Designing a minibinder against a DUF2383 domain-containing protein

The starting design is a helical minibinder of 84 residues that lays its fourth helix against the target, a DUF2383 domain-containing protein from the Bacteroidota/Chlorobiota group. All structures and binding effects described here are computed, and none has been measured.

Target sequence: MSSLNTLERLIEEELDAMEAHQEEEEKVGDPKLKLVFHRLAELRAQGVAALQSYLNEVRPIAEVTRQINEMF

Starting design: NKVIKAAEKILEEAKDPVVKKMAKLVLEAVEKRVEKVGEEPTIEELEKIAEKLVDEYGLSPSEIAALYKVIRKIKKEIEEMEEA

The predicted pose of the binder on its target:
């Protein structure tokens, strides 16, 4: 379970970074710099999606493993 | 009640159209559950609802990130309600 908690923390950090880039995009006036921050936020969103998809896949397996161990 | 209020607040306050769209999907899913089951989802059940929405709507990475941003905000709003 500690590795799942670490993964959840990393996802939160990626969400925080995504928000920070979105806020910077709104603040800056230079359209080229706006596009840079927009792309940075999209890369962070891809990271969130990848990490969350892995978490969604493994969480039920951890529950099944626990139930099996209780049978024996 | 608390989950619906939190989702409505997020939907009302969100500036990002993707976040608004995801908040609306979550609100609709929670409302359907309340109609069908008679009670709001727990935090754990809210996570399962999010997983189903990802699959059902074929969400893009940006939409998935926005969805889980909404879920996190709902959890935080509920925690603040319960601390009062």
């Amino acid at each position: 379970m500690s590795s799942l908690n670490t993964l959840e923390r990393l996802i939160e950090e990626e969400l925080d970074a995504m928000e920070a880039h979105q806020e910077e995009e709104e603040k800056v006036g230079d359209p080229k710099l706006k596009l840079v921050f927009h792309r940075l936020a999209e890369l962070r969103a891809q990271g969130v999606a990848a990490l969350q998809s892995y978490l969604n896949e493994v969480r039920p397996i951890a529950e099944v493993t626990r139930q099996i161990n209780e049978m024996f | 009640n608390k989950v619906i209020k939190a989702a409505e607040k997020i939907l009302e306050e969100a500036k990002d159209p993707v976040v608004k769209k995801m908040a609306k999907l979550v609100l609709e899913a929670v409302e359907k559950r309340v109609e069908k089951v008679g009670e709001e989802p727990t935090i754990e059940e809210l996570e399962k609802i999010a997983e189903k929405l990802v699959d059902e709507y074929g969400l893009s990475p940006s939409e998935i990130a926005a969805l889980y941003k909404v879920i996190r905000k709902i959890k935080k709003e509920i925690e603040e309600m319960e601390e009062a």

Along that helix, binder Pro61, Ile64, Ala65 and Tyr68 rest against the target, while Lys69 and Arg72 pair with its acidic side chains. Binder Glu51, on helix 3, adds a salt bridge to target Arg59. Each mutant edits the binder and is compared with the baseline, the best design so far.

1. Problem: Lys69, on helix 4, forms a salt bridge with target Glu19. What does Lys69Leu do? Solution: Predicted binding is improved, and this becomes the baseline. Leu69 lies against target Met18, binder Lys73 takes over the bridge, and binder Lys15 and Asp16 reach target Glu26 and Gln22. The design probably gains a nonpolar contact without sacrificing a charge pair.

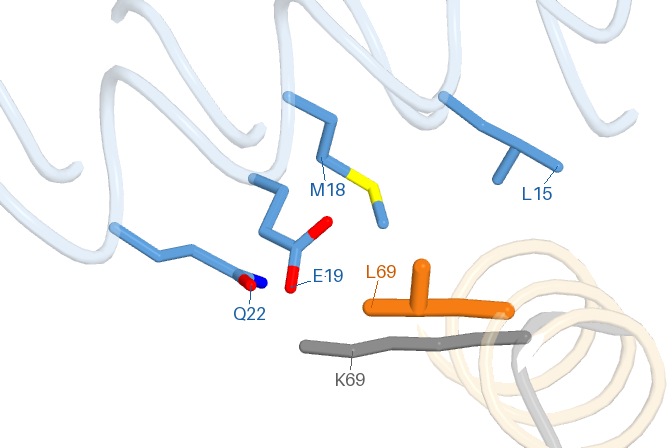
Lys69Leu near target Met18 and Glu19, with the old side chain gray, the new one orange and target residues blue. Here and below, any dashes link polar atoms that lie close in one sampled model; the text goes by what most predictions agree on, which may be fewer bonds.

2. Problem: Glu51 meets target Asn56 and Arg59, and Ala65 nestles among target Met18, Ala45 and Val48. How does Glu51Asp + Ala65Glu fare? Solution: Predicted binding is greatly reduced. No reliable pose emerges. Burying a charge in that nonpolar patch is a plausible cause, though the shorter acid at 51 may contribute.

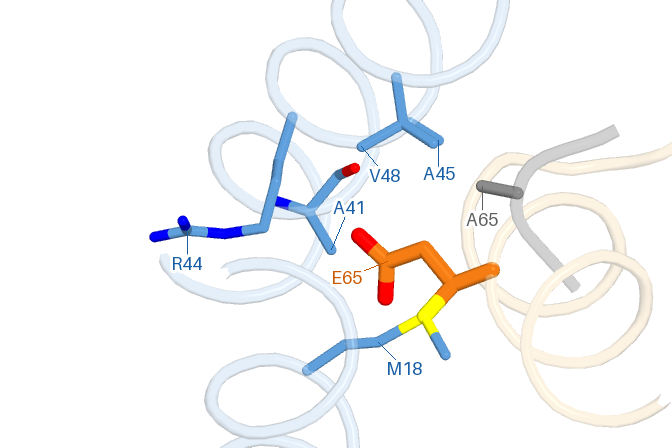
Ala65Glu beside target Met18, Ala45 and Val48.

3. Problem: Asp16, in a binder loop, hydrogen-bonds to target Gln22. What follows from Asp16Met? Solution: The edit is expected to reduce affinity. Methionine still touches Gln22 but loses the hydrogen bond, suggesting that this spot prefers a small polar side chain.

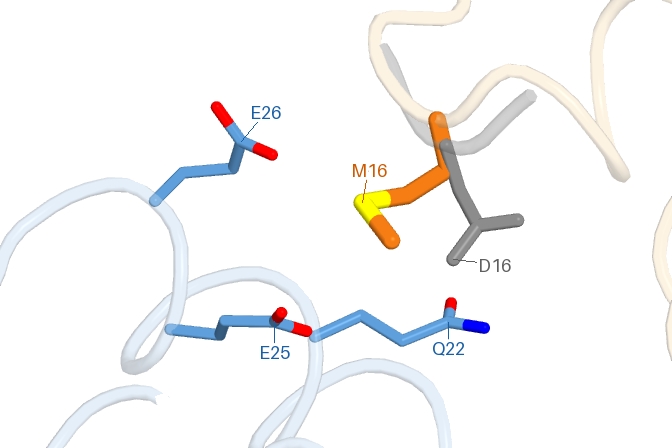
Asp16Met near target Gln22, Glu25 and Glu26.

4. Problem: Pro61 rests on target Gln46, and Leu69 on target Met18. What happens with Pro61Glu + Leu69Phe? Solution: Predicted binding is sharply reduced. The binder cannot be placed with confidence, so no contacts explain the result. The ring may be too bulky, or glutamate may poorly replace proline.

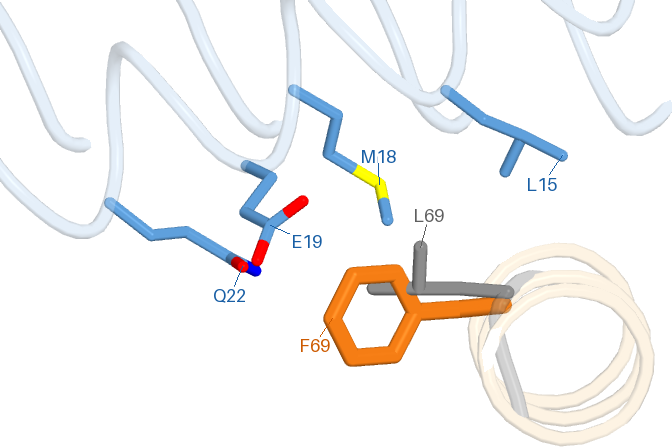
Leu69Phe among target Leu15, Met18, Glu19 and Gln22.

5. Problem: Loop residue Lys15 touches target Glu26, and Lys73 pairs with target Glu19. What is the effect of Lys15Arg + Lys73Leu? Solution: This mutant is expected to reduce affinity severely. It has no trustworthy pose. Arginine keeps its position positive, so removing the charge opposite Glu19 seems the likelier cause, although neither edit is tested alone.

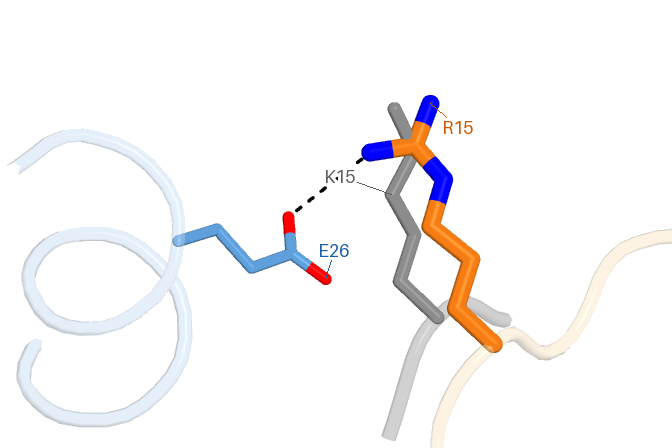
Lys15Arg beside target Glu26.

6. Problem: Arg33 on helix 2 and Lys48 on helix 3 make no lasting target contact. What comes of Arg33Phe + Lys48Ala? Solution: The pair is expected to enhance affinity and joins the baseline. Phe33 meets target Ile68 and Met71, and Ala48 meets target Ile61. Binder Ile49 and Lys52 also engage this stretch, while the Asp16 hydrogen bond and Glu51 salt bridge disappear. Together, the nonpolar replacements appear to establish a second binding surface.

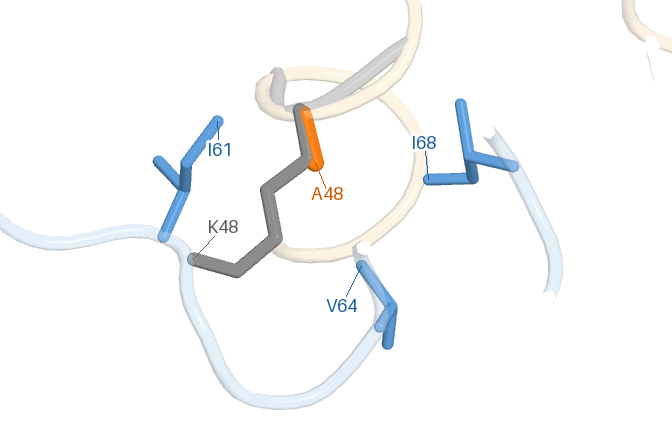
Lys48Ala near target Ile61, Val64 and Ile68, with the old binder laid onto the new pose.

7. Problem: Leu69 contacts target Met18, while Arg72 bridges to target Glu12, Asp16 and Glu19. How does Leu69Glu + Arg72Phe compare? Solution: Predicted binding is strongly reduced. Glu69 sits near the like-charged target Glu19, and Phe72 merely leans on target Glu12. Repulsion and lost salt bridges probably both count.

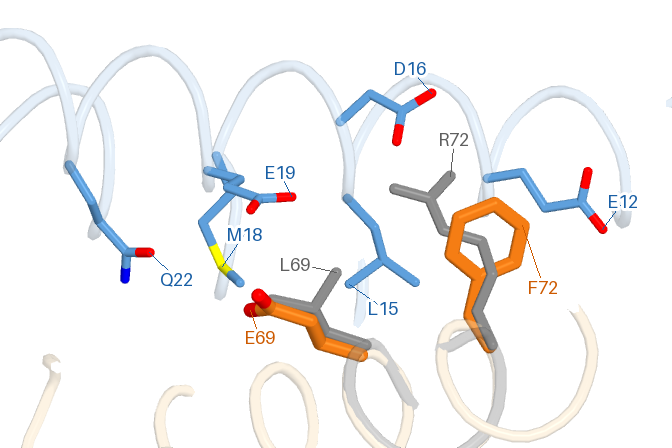
Arg72Phe and Leu69Glu facing target Glu12, Asp16, Met18 and Glu19.

8. Problem: Lys36 on helix 2 touches target Glu70 and Met71, and Glu45 on helix 3 grazes target Ile68. What does Lys36Met + Glu45Trp do? Solution: Predicted binding is about unchanged, so the baseline stays. Met36 touches Met71 and Trp45 covers Ile68 and Met71, but binder Phe33 loses Ile68. One contact may simply replace another.

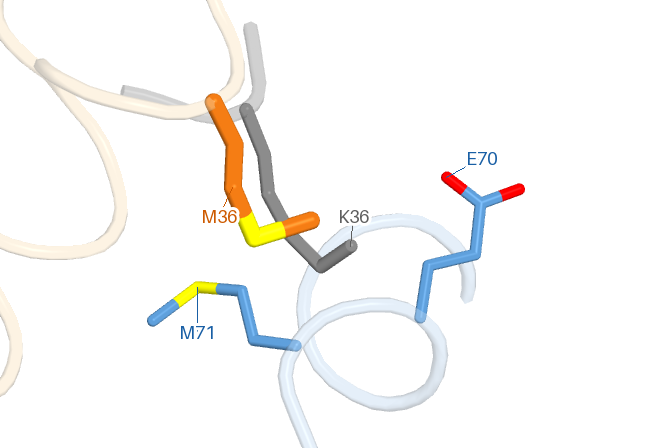
Lys36Met beside target Glu70 and Met71.

9. Problem: On helix 2, Val19 brushes target Gln22 and Ala29 just reaches target Met71. What results from Val19Thr + Ala29Leu? Solution: Predicted binding is improved, and both edits are carried forward. Leu29 fits against target Met71 and Phe72, and binder Glu51 gains a hydrogen bond to the backbone of target Ile61. Thr19 remains peripheral, so the added nonpolar contact is the likelier explanation, though it is not isolated.

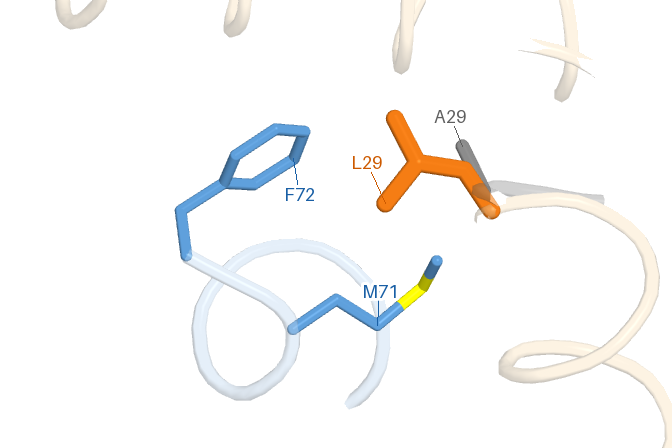
Ala29Leu beside target Met71 and Phe72.

10. Problem: Asp16 lies against target Gln22, and Ala65 against target Met18, Ala45 and Val48. How does Asp16Met + Ala65Gly perform? Solution: It is expected to reduce affinity. Met16 still touches Gln22, while Gly65 only skims the target. Glycine removes a methyl group and tends to destabilize helices, but Asp16Met was already unfavorable alone, leaving glycine's share uncertain.

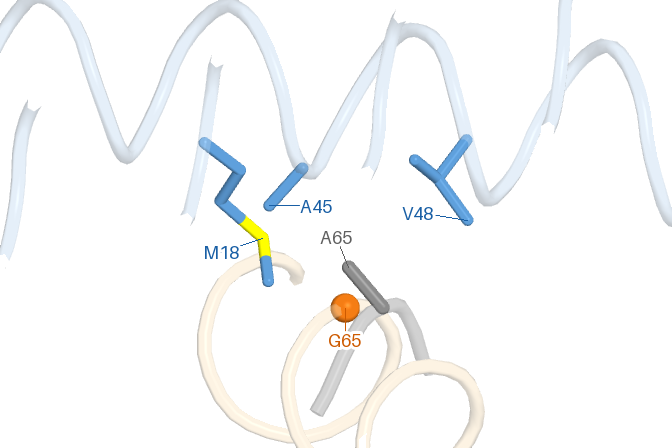
Ala65Gly near target Met18, Ala45 and Val48.

11. Problem: Glu51 contacts target Asn56, Pro60 and the Ile61 backbone, and Ala65 occupies its nonpolar patch. What happens with Glu51Tyr + Ala65Ile? Solution: Predicted binding is greatly reduced. The binder shifts, with Tyr51 hydrogen-bonding to target Ser53 and Ile65 meeting target Met18, Ala41 and Glu42. One or both larger side chains probably fail to fit the earlier pose.

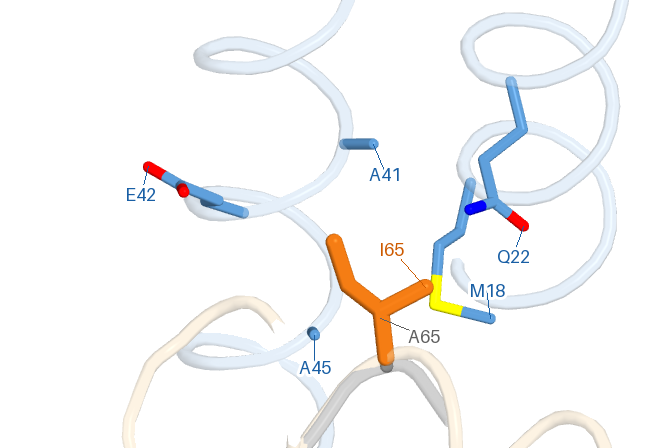
Ala65Ile near target Met18, Ala41 and Glu42, with the old binder laid onto the new pose.

12. Problem: Thr19 grazes target Gln22, and Leu69 lies on target Met18 and Glu19. What follows from Thr19Glu + Leu69Glu? Solution: These edits are expected to reduce affinity steeply. The glutamate at binder position 19 finds no stable partner, and Glu69 again approaches target Glu19. Added negative charge seems ill suited to this acidic face.

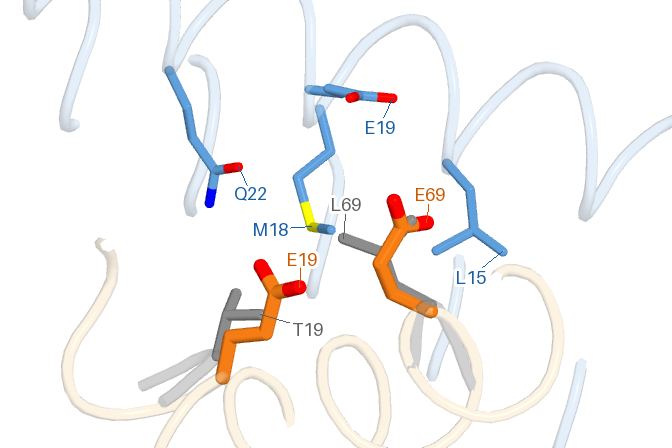
Leu69Glu and Thr19Glu near target Met18, Glu19 and Gln22.

13. Problem: Lys36 forms a salt bridge with target Glu70. What is the effect of Lys36Phe? Solution: Predicted binding is essentially unchanged, and the edit is not kept. The ring lies against target Glu70 and Met71, perhaps compensating for the lost charge pair.

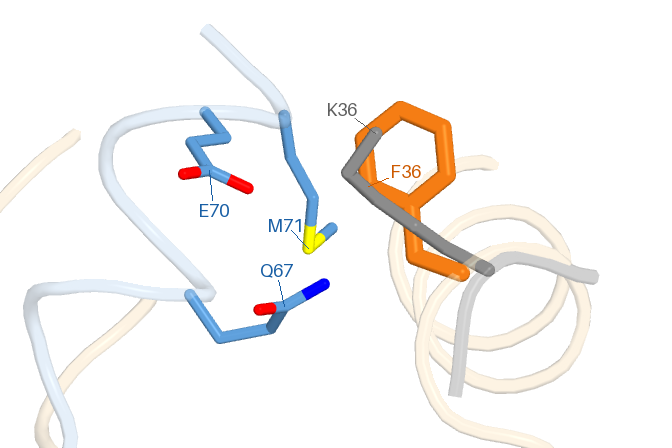
Lys36Phe near target Gln67, Glu70 and Met71.

14. Problem: Asp16 touches target Gln22, and Ser62 on helix 4 skirts target Glu42 and Ala45. How does Asp16Ser + Ser62Leu fare? Solution: The baseline stands, with predicted binding about unchanged. Ser16 hydrogen-bonds to Gln22 and Leu62 settles on Ala45, but binder Glu51 and Arg72 lose contact with target Pro60 and Leu15, respectively. Gains and losses may cancel.

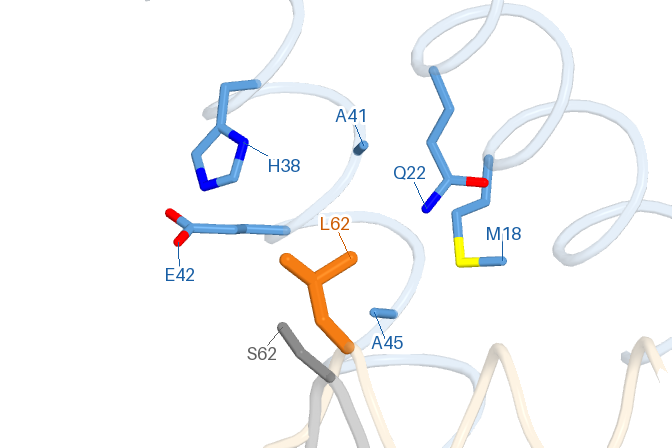
Ser62Leu near target Met18, Glu42 and Ala45.

15. Problem: On helix 3, Ala48 contacts target Ile61 and Leu53 contacts target Phe72. What comes of Ala48Asp + Leu53Asn? Solution: Predicted binding is heavily reduced. Asp48 keeps Ile61 and hydrogen-bonds to the backbone of target Ala62, but Asn53 loses hold of the target. Polar groups are probably costly on this nonpolar surface.

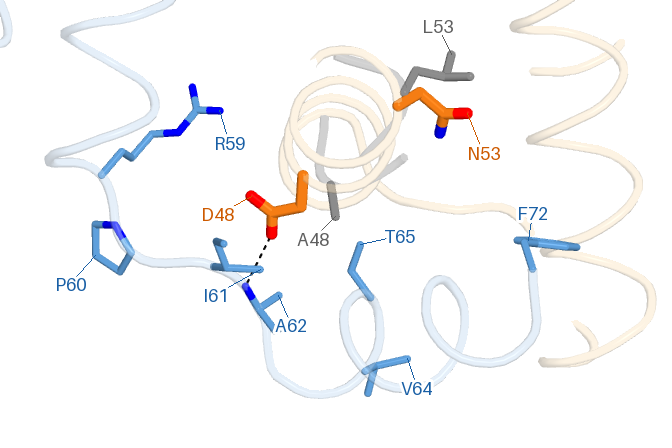
Ala48Asp and Leu53Asn near target Ile61, Ala62, Thr65 and Phe72.

16. Problem: Lys32 on helix 2 hydrogen-bonds to the backbone of target Met71, and Leu69 touches target Met18 and Glu19. What does Lys32Arg + Leu69Glu do? Solution: The mutant is expected to reduce affinity greatly. Arg32 preserves the hydrogen bond, while Glu69 touches Met18 but crowds the negative charge of Glu19. Every mutant carrying Leu69Glu fares similarly, which points to repulsion, although that edit never appears alone.

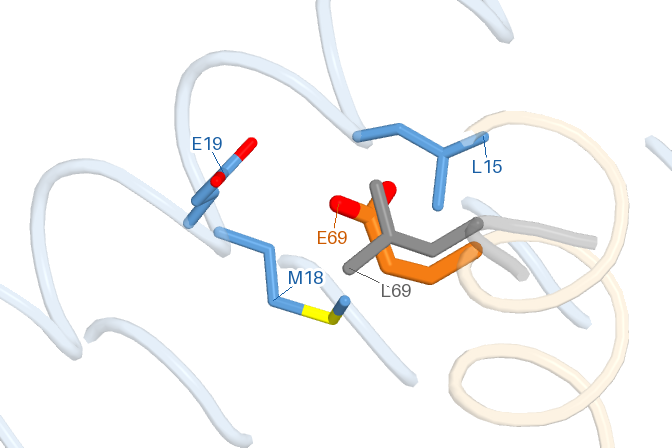
Leu69Glu beside target Leu15, Met18 and Glu19.

The best design overall is mutant 9, carrying Val19Thr + Ala29Leu + Arg33Phe + Lys48Ala + Lys69Leu. Its interface is confidently modelled, and predicted binding is greatly improved over the start.

Final design: NKVIKAAEKILEEAKDPVTKKMAKLVLELVEKFVEKVGEEPTIEELEAIAEKLVDEYGLSPSEIAALYLVIRKIKKEIEEMEEA

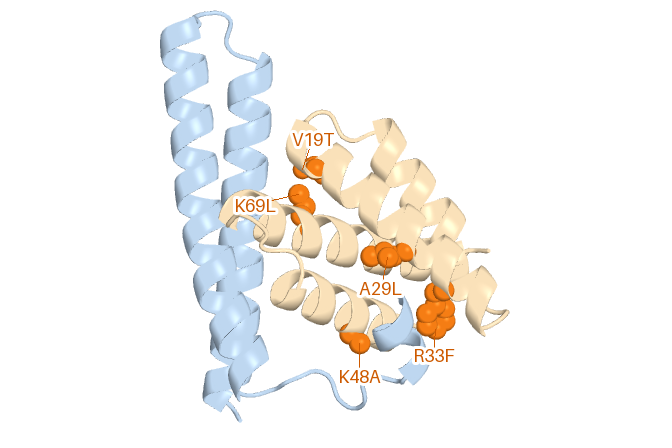
The final complex, with the target pale blue, the binder pale orange and side chains that differ from the start as orange spheres.

The predictions favor a binder that holds two surfaces. On the first, helix 4 presents a small alanine at 65 to target Met18, Ala45 and Val48, and leucine at 69 to target Met18. Binder Arg72 and Lys73 supply positive charge opposite target Glu12, Asp16 and Glu19, while binder Pro61, Ile64 and Tyr68 complete the contact.

On the second, nonpolar binder residues Leu29, Phe33, Ala48, Ile49 and Leu53 cover target Ile61, Ile68, Met71 and Phe72, supported by hydrogen bonds from binder Lys32, Glu51 and Lys52. Binder position 36 tolerates charged or nonpolar side chains, and loop position 16 seems best kept small and polar.

The predictions disfavor methionine at binder position 16. On evidence from paired edits, they also argue against an acid at 69, loss of positive charge at 72 or 73, bulk or charge at 65, and polar replacements at 48 and 53.